Target, a putative superoxide reductase from Bacteroidota: MPRVFKAIEIEKEEKEIKRDYLDRHMPHVICPDEVKRGEKFAVKVKLGDEYPHPDDHDHYISLIQLWNRETLLAEARYTAGVYGTLPSHVEIDFYIVAPDVSMNLSAMSVCTKHGLWQSEDRAVKVI

Starting nanobody (VHH), numbered sequentially: QVQLVETGGGLVQAGGSLRLSCAASGNIKGITVNGWYRQAPGKQRELVAAIFVTGTIVYADSVQGRFTISRDNAKNAVYLQMNSLTPEDTAVYFCNAARFNFNKKPPMTQYWGQGTQVTVSS

This is the structural model for those sequences.
Amino acid sequence: MPRVFKAIEIEKEEKEIKRDYLDRHMPHVICPDEVKRGEKFAVKVKLGDEYPHPDDHDHYISLIQLWNRETLLAEARYTAGVYGTLPSHVEIDFYIVAPDVSMNLSAMSVCTKHGLWQSEDRAVKVI
Amino acid sequence: QVQLVETGGGLVQAGGSLRLSCAASGNIKGITVNGWYRQAPGKQRELVAAIFVTGTIVYADSVQGRFTISRDNAKNAVYLQMNSLTPEDTAVYFCNAARFNFNKKPPMTQYWGQGTQVTVSS
Repeated sequence: MPRVFKAIEIEKEEKEIKRDYLDRHMPHVICPDEVKRGEKFAVKVKLGDEYPHPDDHDHYISLIQLWNRETLLAEARYTAGVYGTLPSHVEIDFYIVAPDVSMNLSAMSVCTKHGLWQSEDRAVKVI
Repeated sequence: QVQLVETGGGLVQAGGSLRLSCAASGNIKGITVNGWYRQAPGKQRELVAAIFVTGTIVYADSVQGRFTISRDNAKNAVYLQMNSLTPEDTAVYFCNAARFNFNKKPPMTQYWGQGTQVTVSS
């Protein structure tokens, strides 16, 4: 009885730690579903839904990139402490001009300790 | 379908240098980023350096200014020059390659070498 109850509690803690780790590193692309050709629009990249990422001297998000398919559109480099040295949802707005062809956007983030993280694809229809 | 083989590890005195090499073979087309990670005993594997196909380079803060990542596309090789080594750099070093997947899951596929030991004595 006690070992089964304790094992269930340990499993819950391990699941929460894994969820935190995965969530705080995952970039998300937030933008309109449709844009007009030639129109400037914002593409937000935000890390994590629930869990903020550390902003410590040796552990922070140093790079965010925005890609359209295999083409790099833009990147932002951060130094440690620019989010106040406290955990934060790192985010940035990229302003780009809609090309003649629909896009498939994705983001990459780099944690100085835990490496590379890529968002899900985000389709943008160009009308 | 991508094989990575590290060489160049070994024993070196503090203050010394080593150069790690990673040879890539197999279906290497579409690799977006190459990297080096390291794992000390009882610790989590951590990023050391990465180089993107665009030329963008990132380093862990602990190695910035001491280590240099580079890539030779003709040889399908990635290098890590490690200078001013300290005992805290002792770890198994792993070569990494990542391919961005588009319209597929998972969004990124990673490949790992088997690792090469670097030991820095005081």

All structures and binding outcomes were computed predictions, not measurements.

## Step 1: T54->W

Binder T54, in CDR2, rested against target L72. With T54->W installed, the nanobody was predicted to be a far inferior binder to the start, which remained the incumbent. The tryptophan lay against target W67 instead, and its bulk may have fitted poorly there.

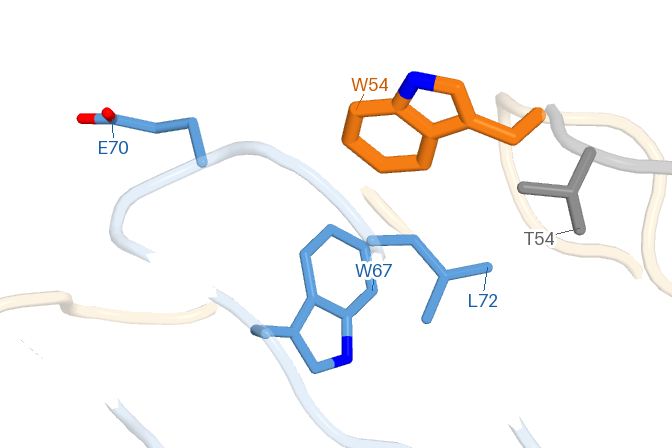
T54->W near target W67, E70 and L72, with the old side chain gray, the new one orange and target residues blue. In every panel, a dashed line is a polar contact in that particular model; only those that persist from model to model count as bonds in the text.

## Step 2: F52->Q

In CDR2, F52 nestled among target L63, Q65, M108, V110 and L116. For the F52->Q variant, modelled binding strength shrank. Glutamine made only a hydrogen bond to target Q65, the pose shifted, and binder T32 and T56 lost contacts. A polar amide probably could not replace a ring on this mostly hydrophobic patch.

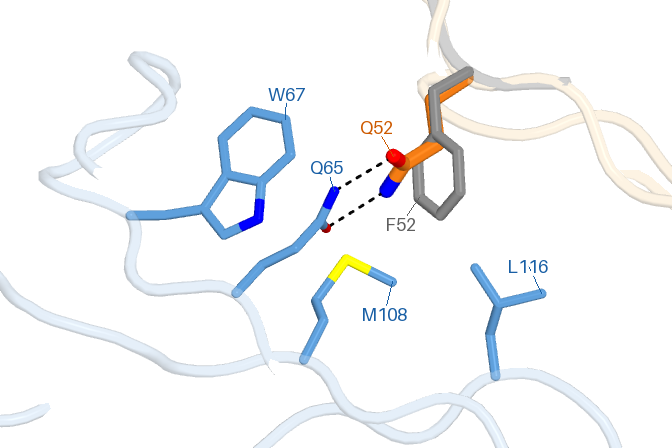
F52->Q near target Q65, W67, M108 and L116, with the old binder overlaid on the new pose.

## Step 3: T56->N/N103->T

CDR2's T56 touched and hydrogen-bonded to target E75; CDR3's N103 hydrogen-bonded to target N104 and D121. In the prediction, the pair seemed to hurt binding. N56 kept the hydrogen bond without the packing, and T103 only grazed D121. New backbone hydrogen bonds from binder N101 and F102 apparently did not compensate.

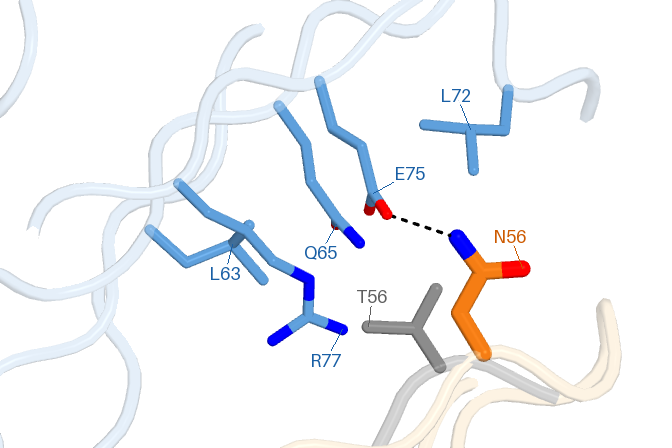
T56->N near target L63, Q65, L72, E75 and R77.

## Step 4: V33->Y

V33, in CDR1, leaned on target L116. For V33->Y, predicted binding was higher, and this became the incumbent. Tyrosine kept that contact, and binder F100 moved from target Q118 to L116, although two other contacts were lost. Better coverage of the hydrophobic leucine may explain the gain.

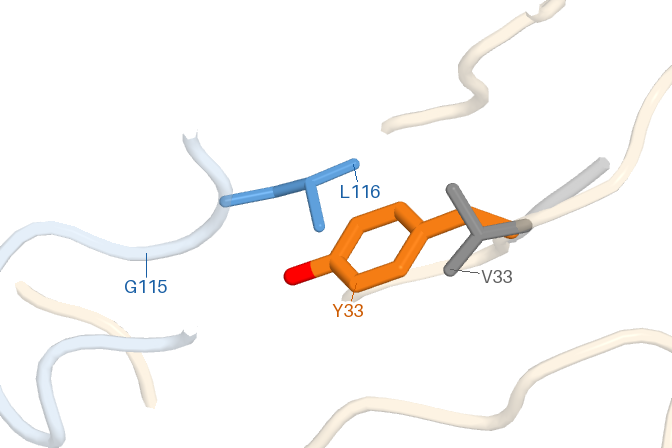
V33->Y beside target G115 and L116.

## Step 5: F52->I/P107->M

Binder F52 covered target L63, Q65, V110 and L116, while CDR3's P107 brushed target Q118 and S119. With both mutations installed, the design was modelled as a much poorer binder. M107 reached target D121, but I52 only skimmed L63 and Q65. Lost aromatic packing was a plausible cause, though neither mutation was tested alone.

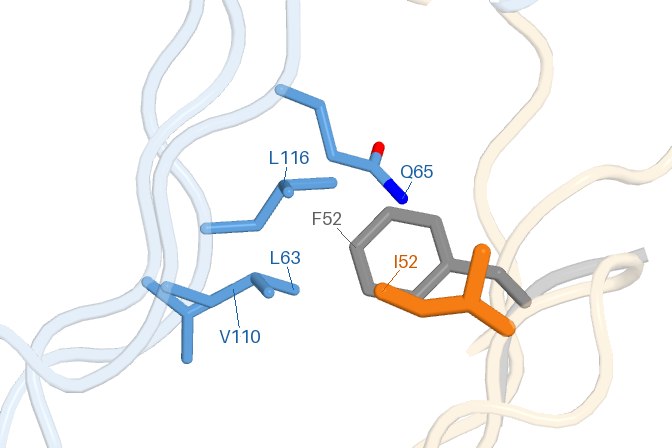
F52->I near target L63, Q65, V110 and L116.

## Step 6: Y33->E/K105->R

Binder Y33 lay against target L116, and CDR3's K105 scarcely reached target E120. For this variant, expected binding strength shrank sharply, even though R105 formed a salt bridge with E120. E33 still met L116, and placing a charge against leucine may have cost more than the bridge returned.

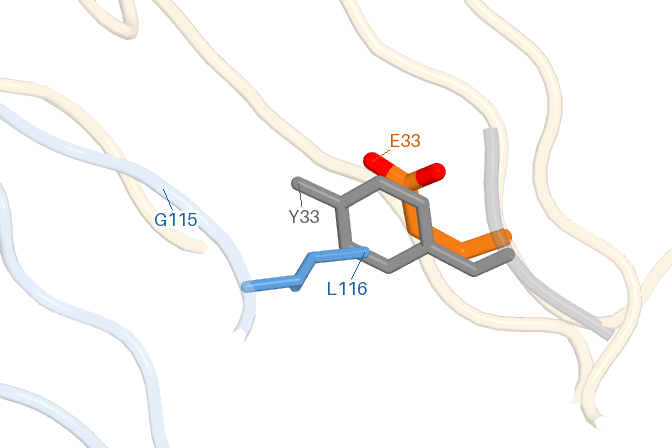
Y33->E beside target G115 and L116.

## Step 7: I57->N

CDR2's I57 made a backbone hydrogen bond to target R77. As modelled, I57->N seemed binding-neutral, and the incumbent stayed. Asparagine kept the bond, which presumably depended little on the side chain.

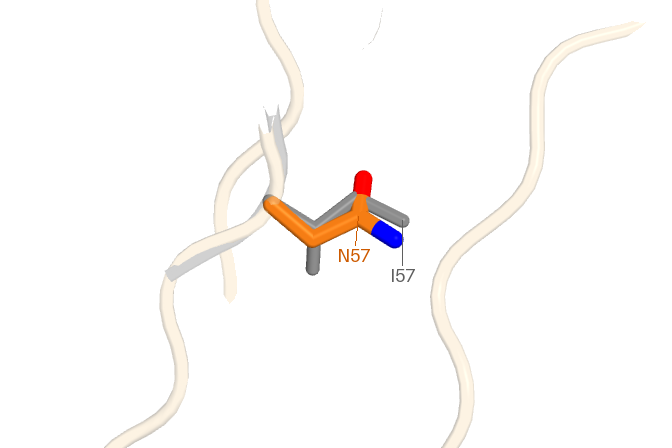
I57->N, with no target residue close enough to draw.

## Step 8: Y33->S/F102->Y

Binder Y33 contacted target L116, and CDR3's F102 lay along target R69 and E70. For the pair, computed binding was about steady, and neither mutation was kept. S33 made only slight contact with L116, Y102 retained R69, and binder F100 returned to target Q118. A large residue at 33 thus appeared dispensable, at least alongside Y102.

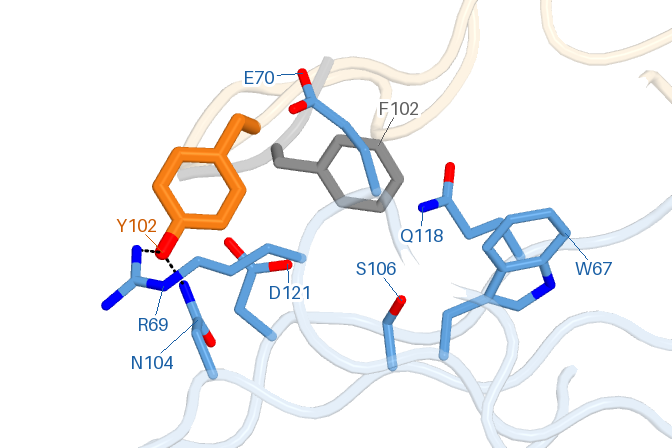
F102->Y near target W67, R69, E70 and N104.

## Step 9: F100->M/K104->G

In CDR3, F100 pressed against target W67, M108 and L116, while K104 just brushed target D121. With F100->M/K104->G installed, the design was predicted to be a superior binder and became the incumbent. M100 contacted target W67, M108 and Q118, and G104 still grazed D121. Flexible methionine may have fitted better, or glycine may have relaxed the loop; their effects were not separated.

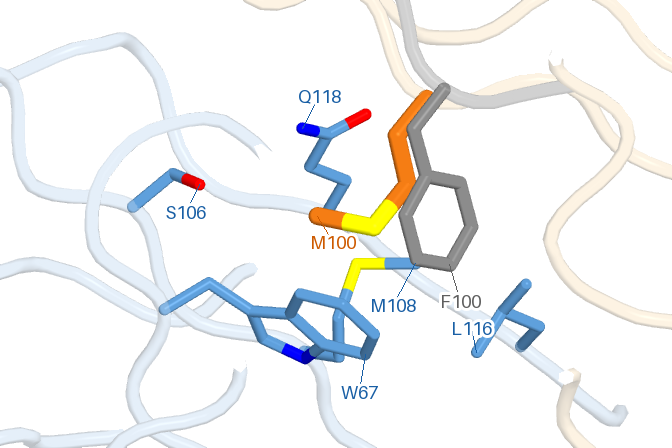
F100->M near target W67, S106, M108, L116 and Q118.

## Step 10: Y33->V/P107->G

Binder Y33 sat on target L116, and P107 had no stable partner. For this variant, predicted binding strength grew, making it the incumbent. The restored valine kept L116, G107 formed a backbone-to-backbone hydrogen bond with target Q118, and binder P106 gained target M26 and S119. Unlike proline, glycine offers a backbone NH and great flexibility, which may have let CDR3 settle, though the reversion could also have contributed.

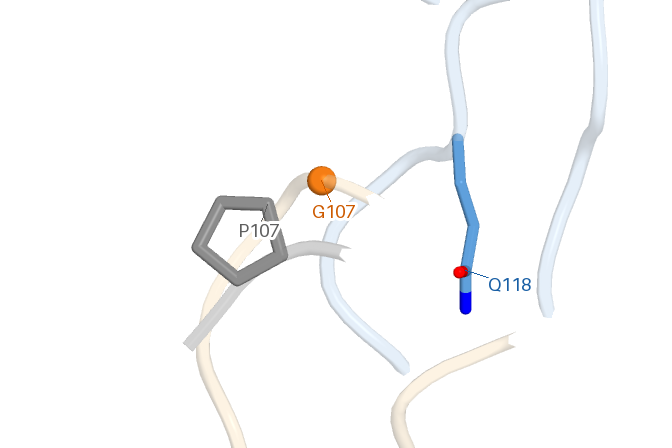
P107->G beside target Q118.

## Step 11: M108->T

The binder's M108, in CDR3, touched the target's M108 and Q118. In the prediction, M108->T seemed to hurt binding badly. Threonine kept both partners, while binder T32 lost target W67 and binder D61 traded target D58 for Y60. These contacts did not explain so large a drop; perhaps the shorter, branched side chain filled the space poorly.

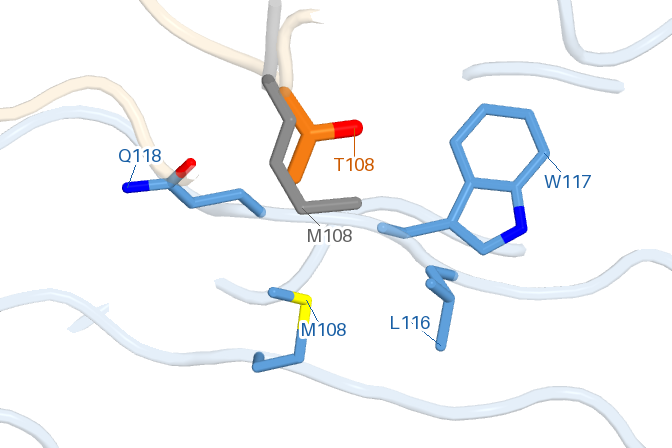
Binder M108->T near target M108, L116, W117 and Q118.

## Step 12: N101->H/G107->N

CDR3's N101 and G107 each made a backbone hydrogen bond to target Q118. For the double mutation, modelled binding was lower. Both bonds survived, but binder F52, D61 and P106 each lost a contact, while T54 and N103 gained one apiece. The larger side chains may have reseated the loop unfavorably.

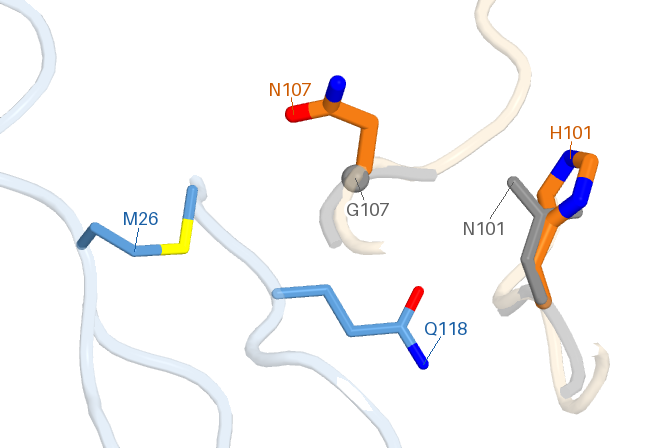
N101->H/G107->N near target M26 and Q118.

## Step 13: F52->L/F102->S

Binder F52 spanned target L63, Q65, M108, V110 and L116, and F102 met target R69 and E70. With both replaced, the nanobody was predicted to be a far inferior binder. L52 only grazed L63 and Q65, and S102 found no lasting contact. Removing two rings probably stripped packing from both loops.

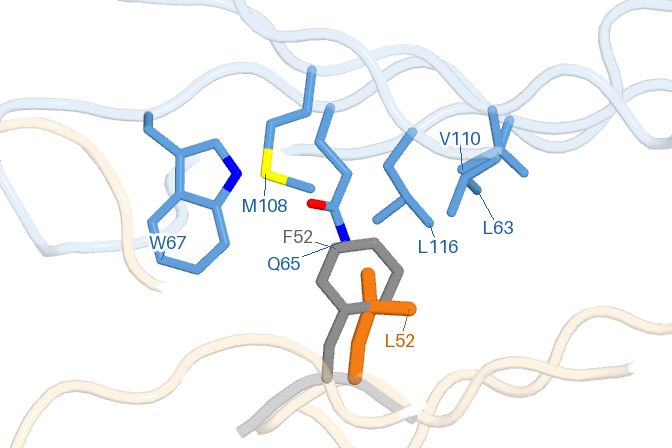
F52->L near target L63, Q65, W67, M108, V110 and L116.

## Step 14: R99->H/G107->I

In CDR3, R99 had no consistent target contact, while G107 paired with the backbone of target Q118. For this variant, computed binding strength shrank. Both new residues merely brushed Q118, and the hydrogen bond at 107 disappeared. Branched isoleucine may have disfavored the backbone shape that glycine allowed.

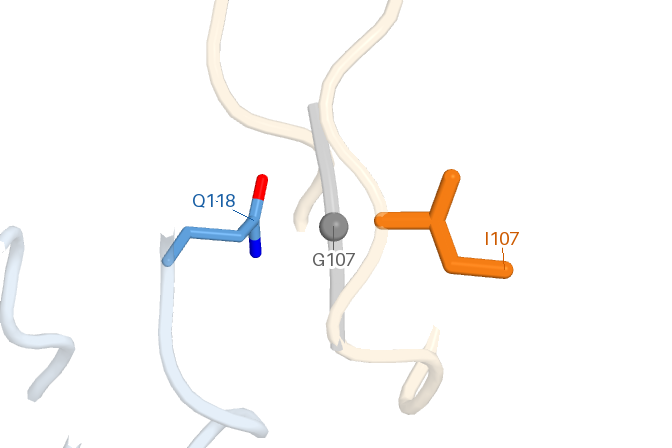
G107->I beside target Q118.

## Step 15: F52->L/G107->L

Binder F52 occupied its hydrophobic patch, and G107 hydrogen-bonded to target Q118. For F52->L/G107->L, predicted binding was lower. L52 held only target M108 and L116, and L107 exchanged the hydrogen bond for contact with target M26 and W117. The added packing apparently did not repay those losses.

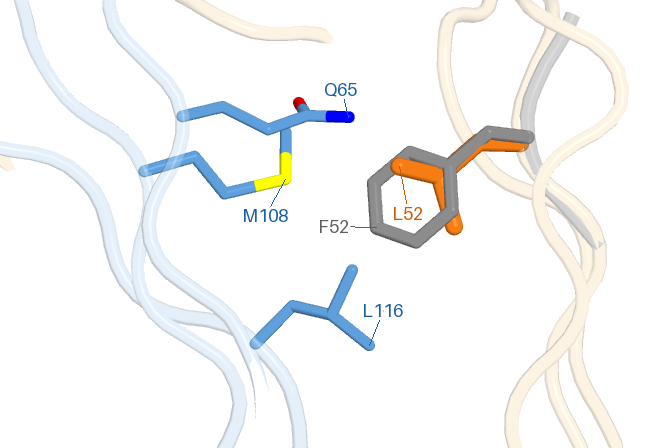
F52->L near target Q65, M108 and L116, with the old binder overlaid on the new pose.

## What the predictions favored

The best design came from step 10: QVQLVETGGGLVQAGGSLRLSCAASGNIKGITVNGWYRQAPGKQRELVAAIFVTGTIVYADSVQGRFTISRDNAKNAVYLQMNSLTPEDTAVYFCNAARMNFNGKPGMTQYWGQGTQVTVSS

It carried F100->M/K104->G/P107->G and was predicted to bind far better than the start, with a confidently modelled interface.

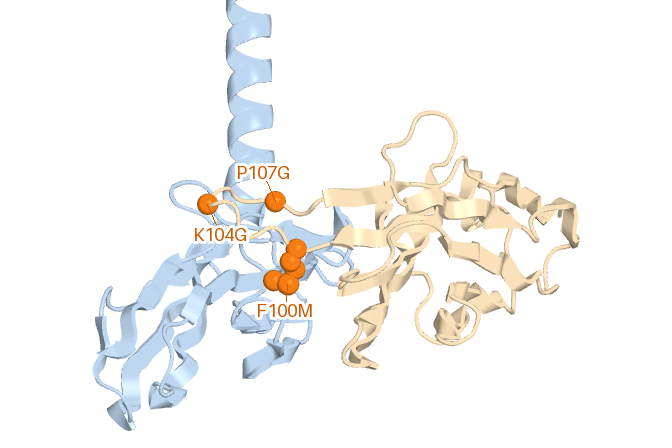
The final complex, with the target pale blue, the binder pale orange and side chains differing from the start as orange spheres.

The predictions favored hydrophobic coverage of the target's strands. Binder F52 covered target L63, Q65, M108, V110 and L116, and every variant lacking that ring fared worse. Methionines at binder 100 and 108 lay over target M108 and Q118, and valine or tyrosine at 33 suited target L116. Around this core, binder T56 and I57 hydrogen-bonded to target E75 and R77, and F102 covered target R69 and E70.

The favored CDR3 had glycines at 104 and 107, with backbone hydrogen bonds to target D121 and Q118. The predictions argued against tryptophan at binder 54 and threonine at 108 and, on the weaker evidence of paired mutations, against glutamate at 33 or larger residues at 107.